The target is a peptidase C-terminal archaeal/bacterial domain-containing protein from Cyanophyceae.

Target sequence: MKAYARIVGVALGTAFLLGGGLSQVANAETLLSTEGTLEQGDQVLPSDSSLYDEYTIEGMSGQTIVVTMSSEEFVPYLAVLDPENPDAFVLGEGGNATMQTYELTVTLPRSGSYLVIANGFDSTQMGDYTLEVVSEE

Starting nanobody, numbered sequentially: QVQLVESGGALVQPGGSLRLSCAASGFPGRHIVLRWYRQAPGKEREWVAGMFEIGDIISYEDSVKGRFTISRDDARNTVYLQMNSLKPEDTAVYYCNVQHGDFYWGQGTQVTVSS

A model of the two together, with the target as the first chain:
């Protein structure tokens, strides 16, 4: 079962604000903030049988984004994919076998839709996670 | 080590069809790109079709759109190229390719379209 993204922020660039004051970063925007679960029966990557959820974000050419995935239950793995560019499909990916939080920074080469893949580090990883995508310069 | 073995190349008449297969021994990582390339005599190798590991994201070189279809069988680690309405200009050695950073290639299979 695919998780669908929930946009918890407001429309483009204006609201952000539960829990406190404005951050010093005037250009930062939350593009995606969600909770999800990797569980038995979800889709697996054919290459290594690891569980994943797929999310779509909209970005702008030249925009730098930071993707953060955290779980108290498993070791995460992240990817940002550009489905419009087969020669550079993977904009970034990674994980750390010993860490339950992973942060991935990529610069978007075009305006449009990109895929963010919330994944387990290997085929044994299951559980609840958080995923956030924030723009920065 | 990734090994790719193409098969199915043959001599066919114009307007005919062929299905190429590419058996893979395993993949070098996740989020790979699966592709077919071809190389005609005296020409440089050219991209024909590509498909991403996830979903139904597929693209084709303009001259083959509507005639060729790339697909995969995950249970058999096999990539296919269904070629319909073949033309003499489709004559080439066809190569399977897997990309994850580096490119991994098969040995190629010959397709000849001739009367």

All structures and binding outcomes here were computed, not measured.

## Trial 1: positions 32 and 52

The nanobody's Ile32 was changed to Phe and Phe52 to Trp. Ile32, in CDR1, had grazed target Phe89, while Phe52, in CDR2, lay against target Pro83, Pro86 and Phe89. Predicted binding was essentially unchanged, and the starting design remained the parent sequence. Phe32 met target Ser47 and Trp52 retained target Phe89, suggesting that another aromatic was tolerable at 52.

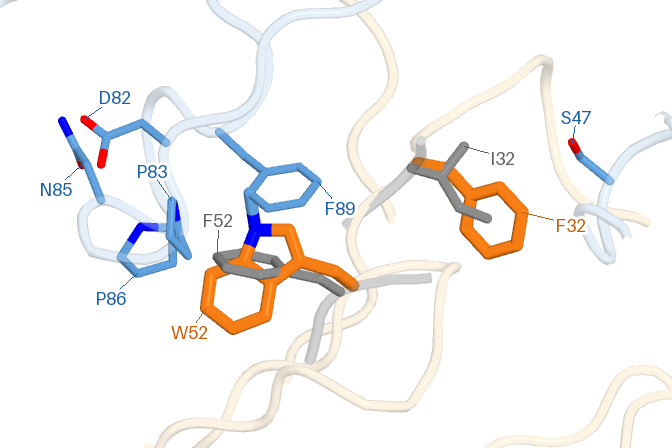
Ile32 to Phe and Phe52 to Trp near target Ser47, Pro83, Pro86 and Phe89, with old side chains gray, new ones orange and target residues blue. Dashes in these pictures mark polar contacts in a single prediction; a bond that most other predictions lack is treated as absent in the text.

## Trial 2: positions 29 and 52

Gly29 to Ser, at a CDR1 position brushing target Ser47, accompanied Phe52 to Val, which removed the ring beside the target's prolines. The pair was predicted to impair binding. Ser29's backbone hydrogen-bonded to target Ser47, but Val52 reached only target Phe89. Lost aromatic surface may have mattered, though either replacement could have been responsible.

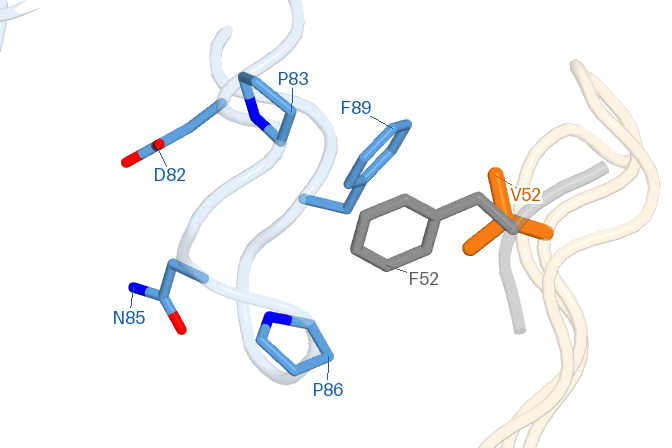
Phe52 to Val beside target Pro83, Pro86 and Phe89.

## Trial 3: positions 27 and 53

Phe27 went to Glu and Glu53 to Thr. Phe27, in CDR1, had scarcely reached target Ser47, whereas Glu53, in CDR2, hydrogen-bonded to that serine's side chain and backbone and rested on target Pro46. Together they were predicted to impair binding. The complex could not be modelled reliably, leaving the cause open.

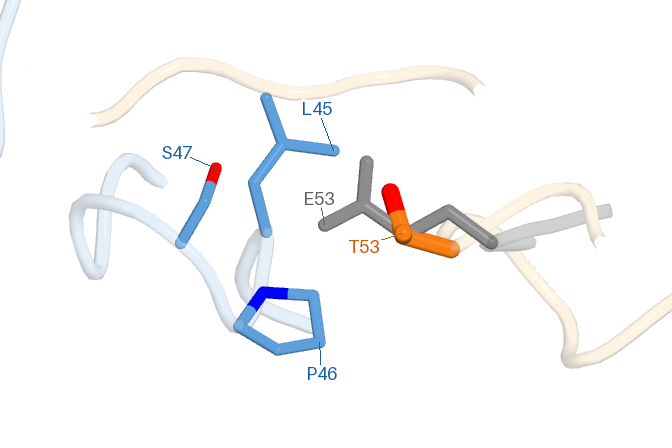
Glu53 to Thr with target Leu45, Pro46 and Ser47.

## Trial 4: positions 35 and 53

Arg35 to Val, in CDR1, came with Glu53 to His. The old side chains had hydrogen-bonded to the target at Pro86's backbone and at Ser47, respectively. This combination was predicted to impair binding severely. The binder's placement was too uncertain for contacts to explain why.

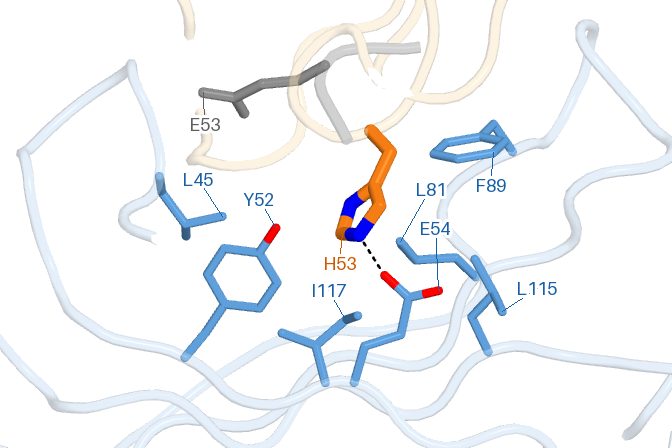
Glu53 to His with target Leu45, Tyr52, Leu81 and Phe89.

## Trial 5: positions 30 and 35

Arg30 to Lys and Arg35 to Asn both altered CDR1. Arg30 had lain against target Leu45 and Tyr77, with a salt bridge to Asp48 and hydrogen bonds to Ser50, Asn119 and the Gly120 and Phe121 backbones. Arg35 had bonded to target Pro86. The replacements were predicted to improve binding greatly, and both entered the parent sequence.

Lys30 preserved the arginine's network. Asn35 only skimmed target Phe89, while binder Gln99 took over the bond to Pro86. A shorter residue at 35 may have let CDR3 approach that target loop, but neither replacement was tested alone.

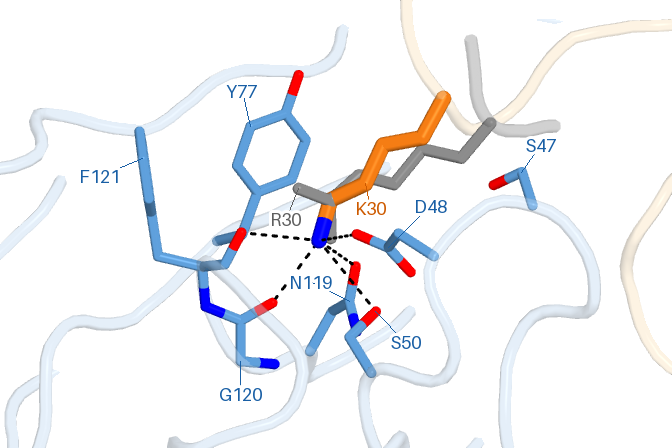
Arg30 to Lys among target Asp48, Ser50, Tyr77 and Asn119.

## Trial 6: positions 35 and 58

Asn35 to Arg, near target Phe89, was combined with Ile58 to Thr, at a CDR2 position without a stable target contact. A large impairment of binding was predicted. Arg35 reclaimed the target's Pro86 backbone and binder Gln99 lost it, while Thr58 found no partner. This hinted that Arg35 was a liability, although Thr58 could have acted indirectly.

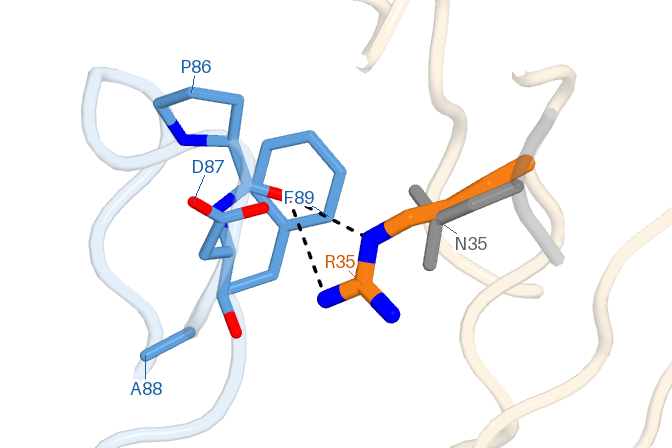
Asn35 to Arg beside target Pro86, Asp87 and Phe89.

## Trial 7: position 54

Ile54 to Ser removed a CDR2 side chain that touched target Leu45, Tyr52, Leu81 and Ile117. It was predicted to improve binding and was carried into the parent sequence. Ser54 merely brushed target Pro46 and Tyr52, but binder Phe52 gained target Leu45, and binder Ile57 gained target Phe89. The smaller residue probably let its neighbours settle onto the hydrophobic surface.

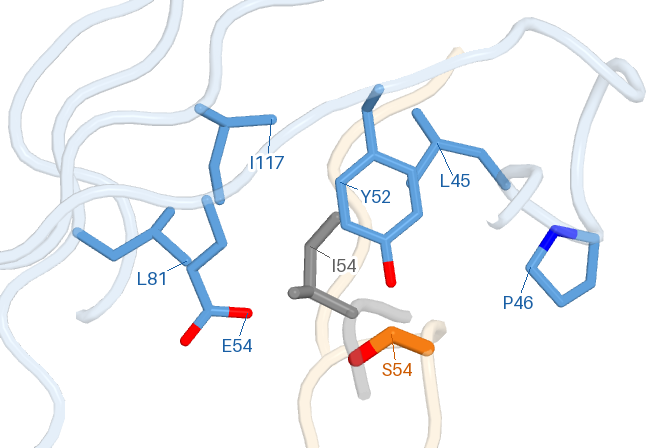
Ile54 to Ser near target Leu45, Pro46, Tyr52 and Ile117.

## Trial 8: positions 56 and 99

Asp56 was changed to Gln and Gln99 to Trp. Asp56, in CDR2, had lightly touched target Gln43 and Tyr52, and Gln99, in CDR3, bonded to the target backbone at Pro86 and Asp87. The pair was predicted to impair binding sharply. Gln56 hydrogen-bonded to target Gln43. Trp99 kept target Asp87 and added Ala88 and Val90, but gave up the Pro86 bond, one possible cause.

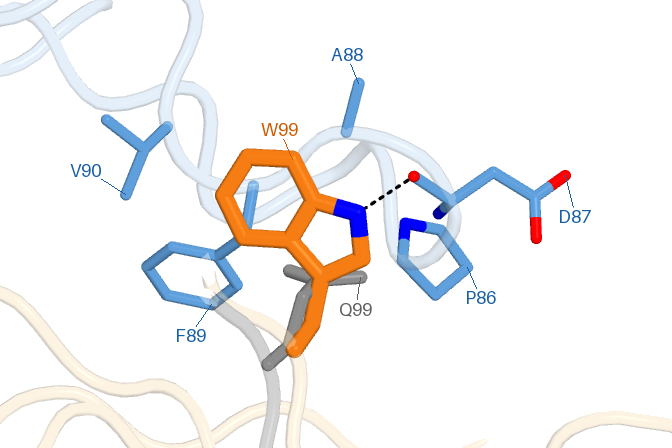
Gln99 to Trp against target Pro86, Asp87, Ala88 and Val90.

## Trial 9: position 103

Phe103 to Glu altered a CDR3 residue in glancing contact with target Asp87. Predicted binding was greatly impaired. Glu103 made no lasting contact, and binder His31 lost its packing against target Asn119. Repulsion from the acidic target or a disturbed CDR3 was conceivable, but the contacts explained little.

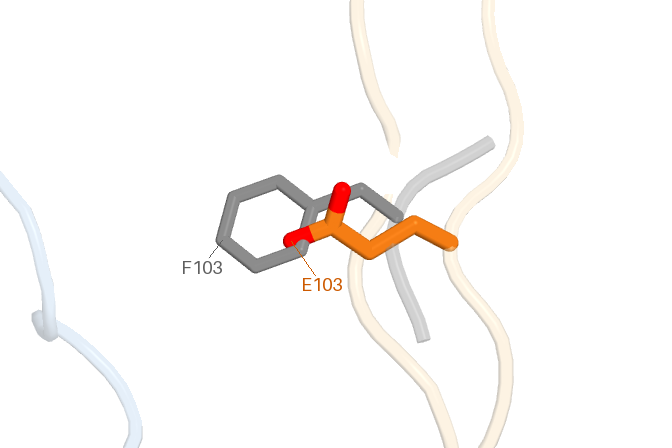
Phe103 to Glu, with the old binder superimposed on the new pose.

## Trial 10: position 57

Ile57 to Arg replaced a CDR2 side chain nestled among target Glu54, Pro83, Phe89 and Leu115. This was predicted to impair binding severely. Arg57 formed a salt bridge with target Glu54 and kept Leu115, but left Pro83 and Phe89. Binder Ser59 also lost its bond to the Pro83 backbone. The charge pair apparently could not repay those losses.

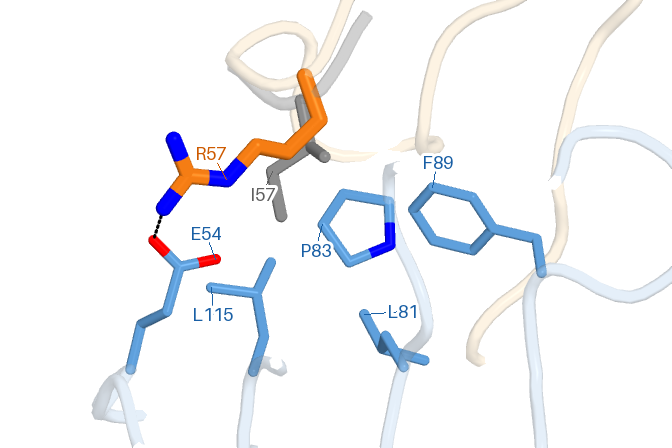
Ile57 to Arg among target Glu54, Pro83, Phe89 and Leu115.

## Trial 11: position 52

Phe52 to Leu removed a ring that by now covered target Leu45, Leu81, Phe89 and Ile117. The prediction was for heavily impaired binding. Leu52 touched only target Leu45 and Tyr52, and binder His31 slipped off target Tyr77 and Ala79. Consistent with the Trp and Val variants, this patch seemed to need a broad aromatic face.

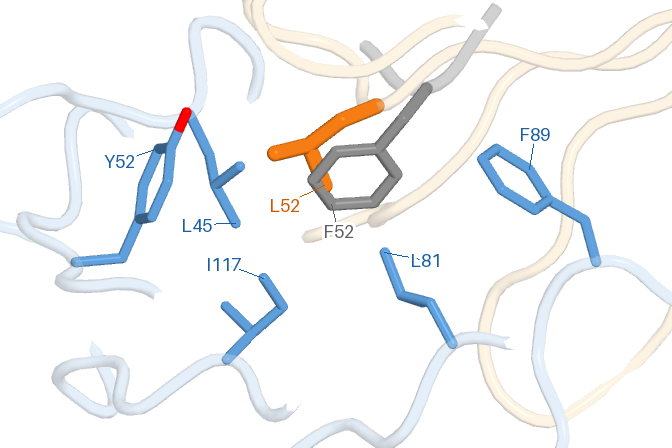
Phe52 to Leu with target Leu45, Tyr52, Leu81, Phe89 and Ile117.

## Trial 12: position 29

Gly29 to Glu added a side chain where CDR1 just met target Ser47. It was predicted to impair binding greatly. Glu29 grazed target Ser47 and Asp48, and contacts elsewhere fell away, including binder Gln99's bond to target Pro86. Repulsion from Asp48 may have contributed, and a loop that needs glycine's flexibility would also fit the earlier Ser variant.

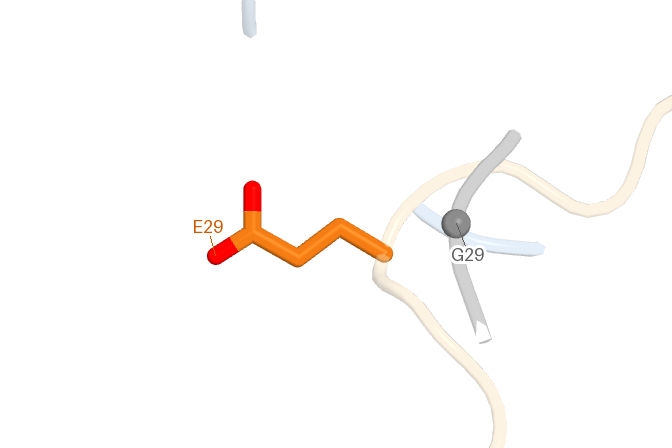
Gly29 to Glu, with no target residue near enough to draw.

## Trial 13: position 57

Ile57 to Leu shifted the branch point of the side chain facing target Glu54, Pro83, Phe89 and Leu115. Modelled binding was severely impaired. Leu57 traded target Glu54 and Leu115 for Leu81, and binder His31 left target Tyr77 and Ala79. Shape appeared to matter here as well as hydrophobicity.

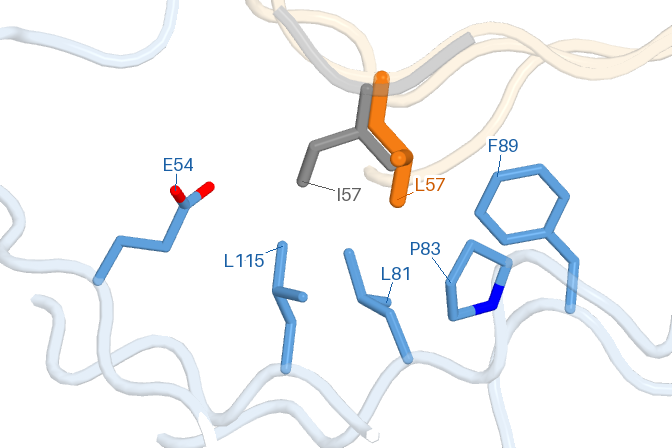
Ile57 to Leu among target Glu54, Leu81, Pro83, Phe89 and Leu115.

## Trial 14: position 54

Ser54 to Arg enlarged a residue that had only skirted target Pro46 and Tyr52. The replacement was predicted to impair binding by a wide margin. Arg54 lay along target Gln43 and Tyr52 and hydrogen-bonded to both, yet binder His31 lost target Tyr77, Ala79 and Glu93. As with isoleucine, bulk here probably compromised the fit elsewhere.

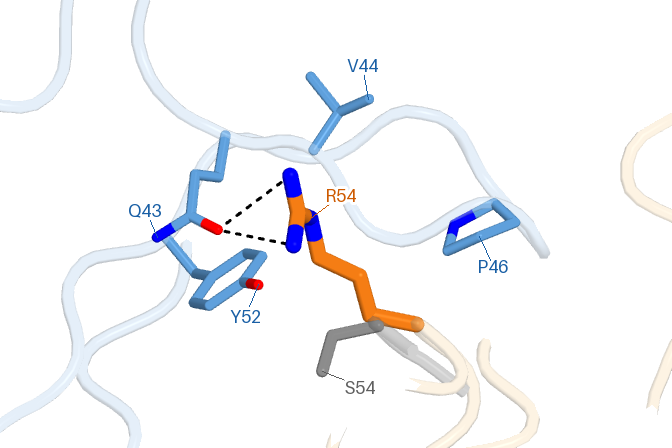
Ser54 to Arg beside target Gln43, Pro46 and Tyr52.

## Trial 15: position 33

Val33 to Leu lengthened a CDR1 side chain resting on target Phe89. It was predicted to impair binding. Leu33 also reached target Pro86, but binder Ile57 lost target Pro83 and Phe89, and binder Ser59 lost its hydrogen bond. The added volume may have lifted CDR2 away.

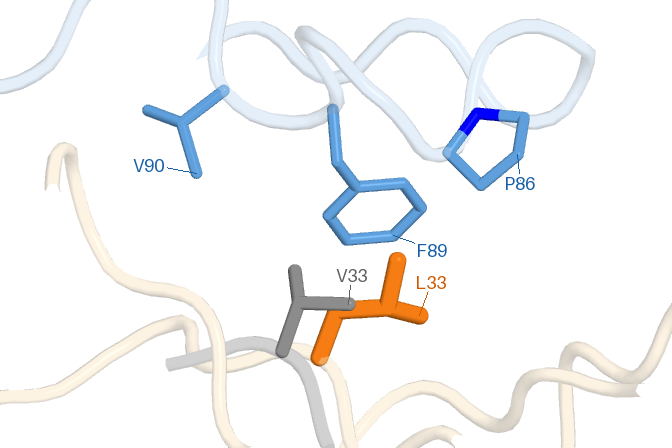
Val33 to Leu near target Pro86, Phe89 and Val90.

## Trial 16: positions 53 and 57

Glu53 to Val was paired with Ile57 to Asn. Glu53 had touched target Leu45 and Pro46 and bonded to Ser47, while Ile57 sat among target Glu54, Pro83, Phe89 and Leu115. Binding was predicted to be greatly impaired. Val53 kept only target Pro46. Asn57 bonded to target Glu54 and retained Leu115, but lost Pro83 and Phe89. Either set of losses could have been responsible.

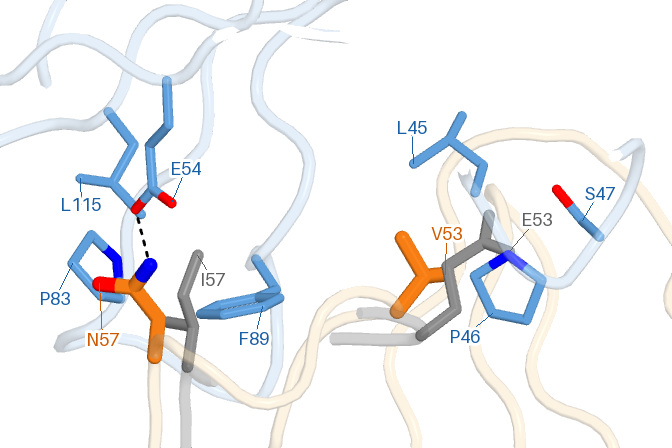
Glu53 to Val and Ile57 to Asn with target Pro46, Ser47, Glu54 and Leu115.

## The resulting design

The best design came from trial 7 and carried Arg30 to Lys, Arg35 to Asn and Ile54 to Ser. Together these were predicted to improve binding greatly over the start, with a confidently modelled interface.

Final sequence: QVQLVESGGALVQPGGSLRLSCAASGFPGKHIVLNWYRQAPGKEREWVAGMFESGDIISYEDSVKGRFTISRDDARNTVYLQMNSLKPEDTAVYYCNVQHGDFYWGQGTQVTVSS

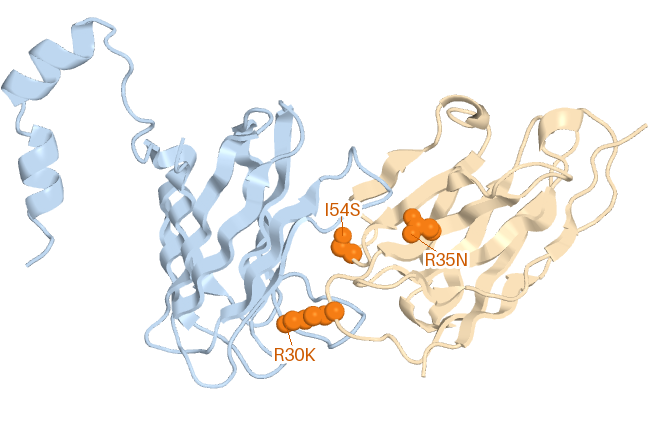
The final complex, with the target pale blue, the binder pale orange and the replaced side chains as orange spheres.

## What this target wants

In CDR1, the predictions favored a positive charge at 30, where lysine met target Asp48 and nearby hydrogen-bond acceptors. Binder His31 was never varied, but its loss of target Tyr77 and Ala79 accompanied several large setbacks. The target's hydrophobic surface around Phe89 was best matched by an aromatic at binder position 52, isoleucine at 57 and valine at 33. At the edges, the favored design bonded binder Glu53 to target Ser47 and binder Gln99 to the target's Pro86 and Asp87 backbones, although neither position was varied alone.

The predictions also favored a small residue at 54 and, less certainly, asparagine over arginine at 35. They argued against glutamate at 29 or 103, against leucine at 33, 52 or 57, and against gaining a polar contact at the cost of the surrounding packing.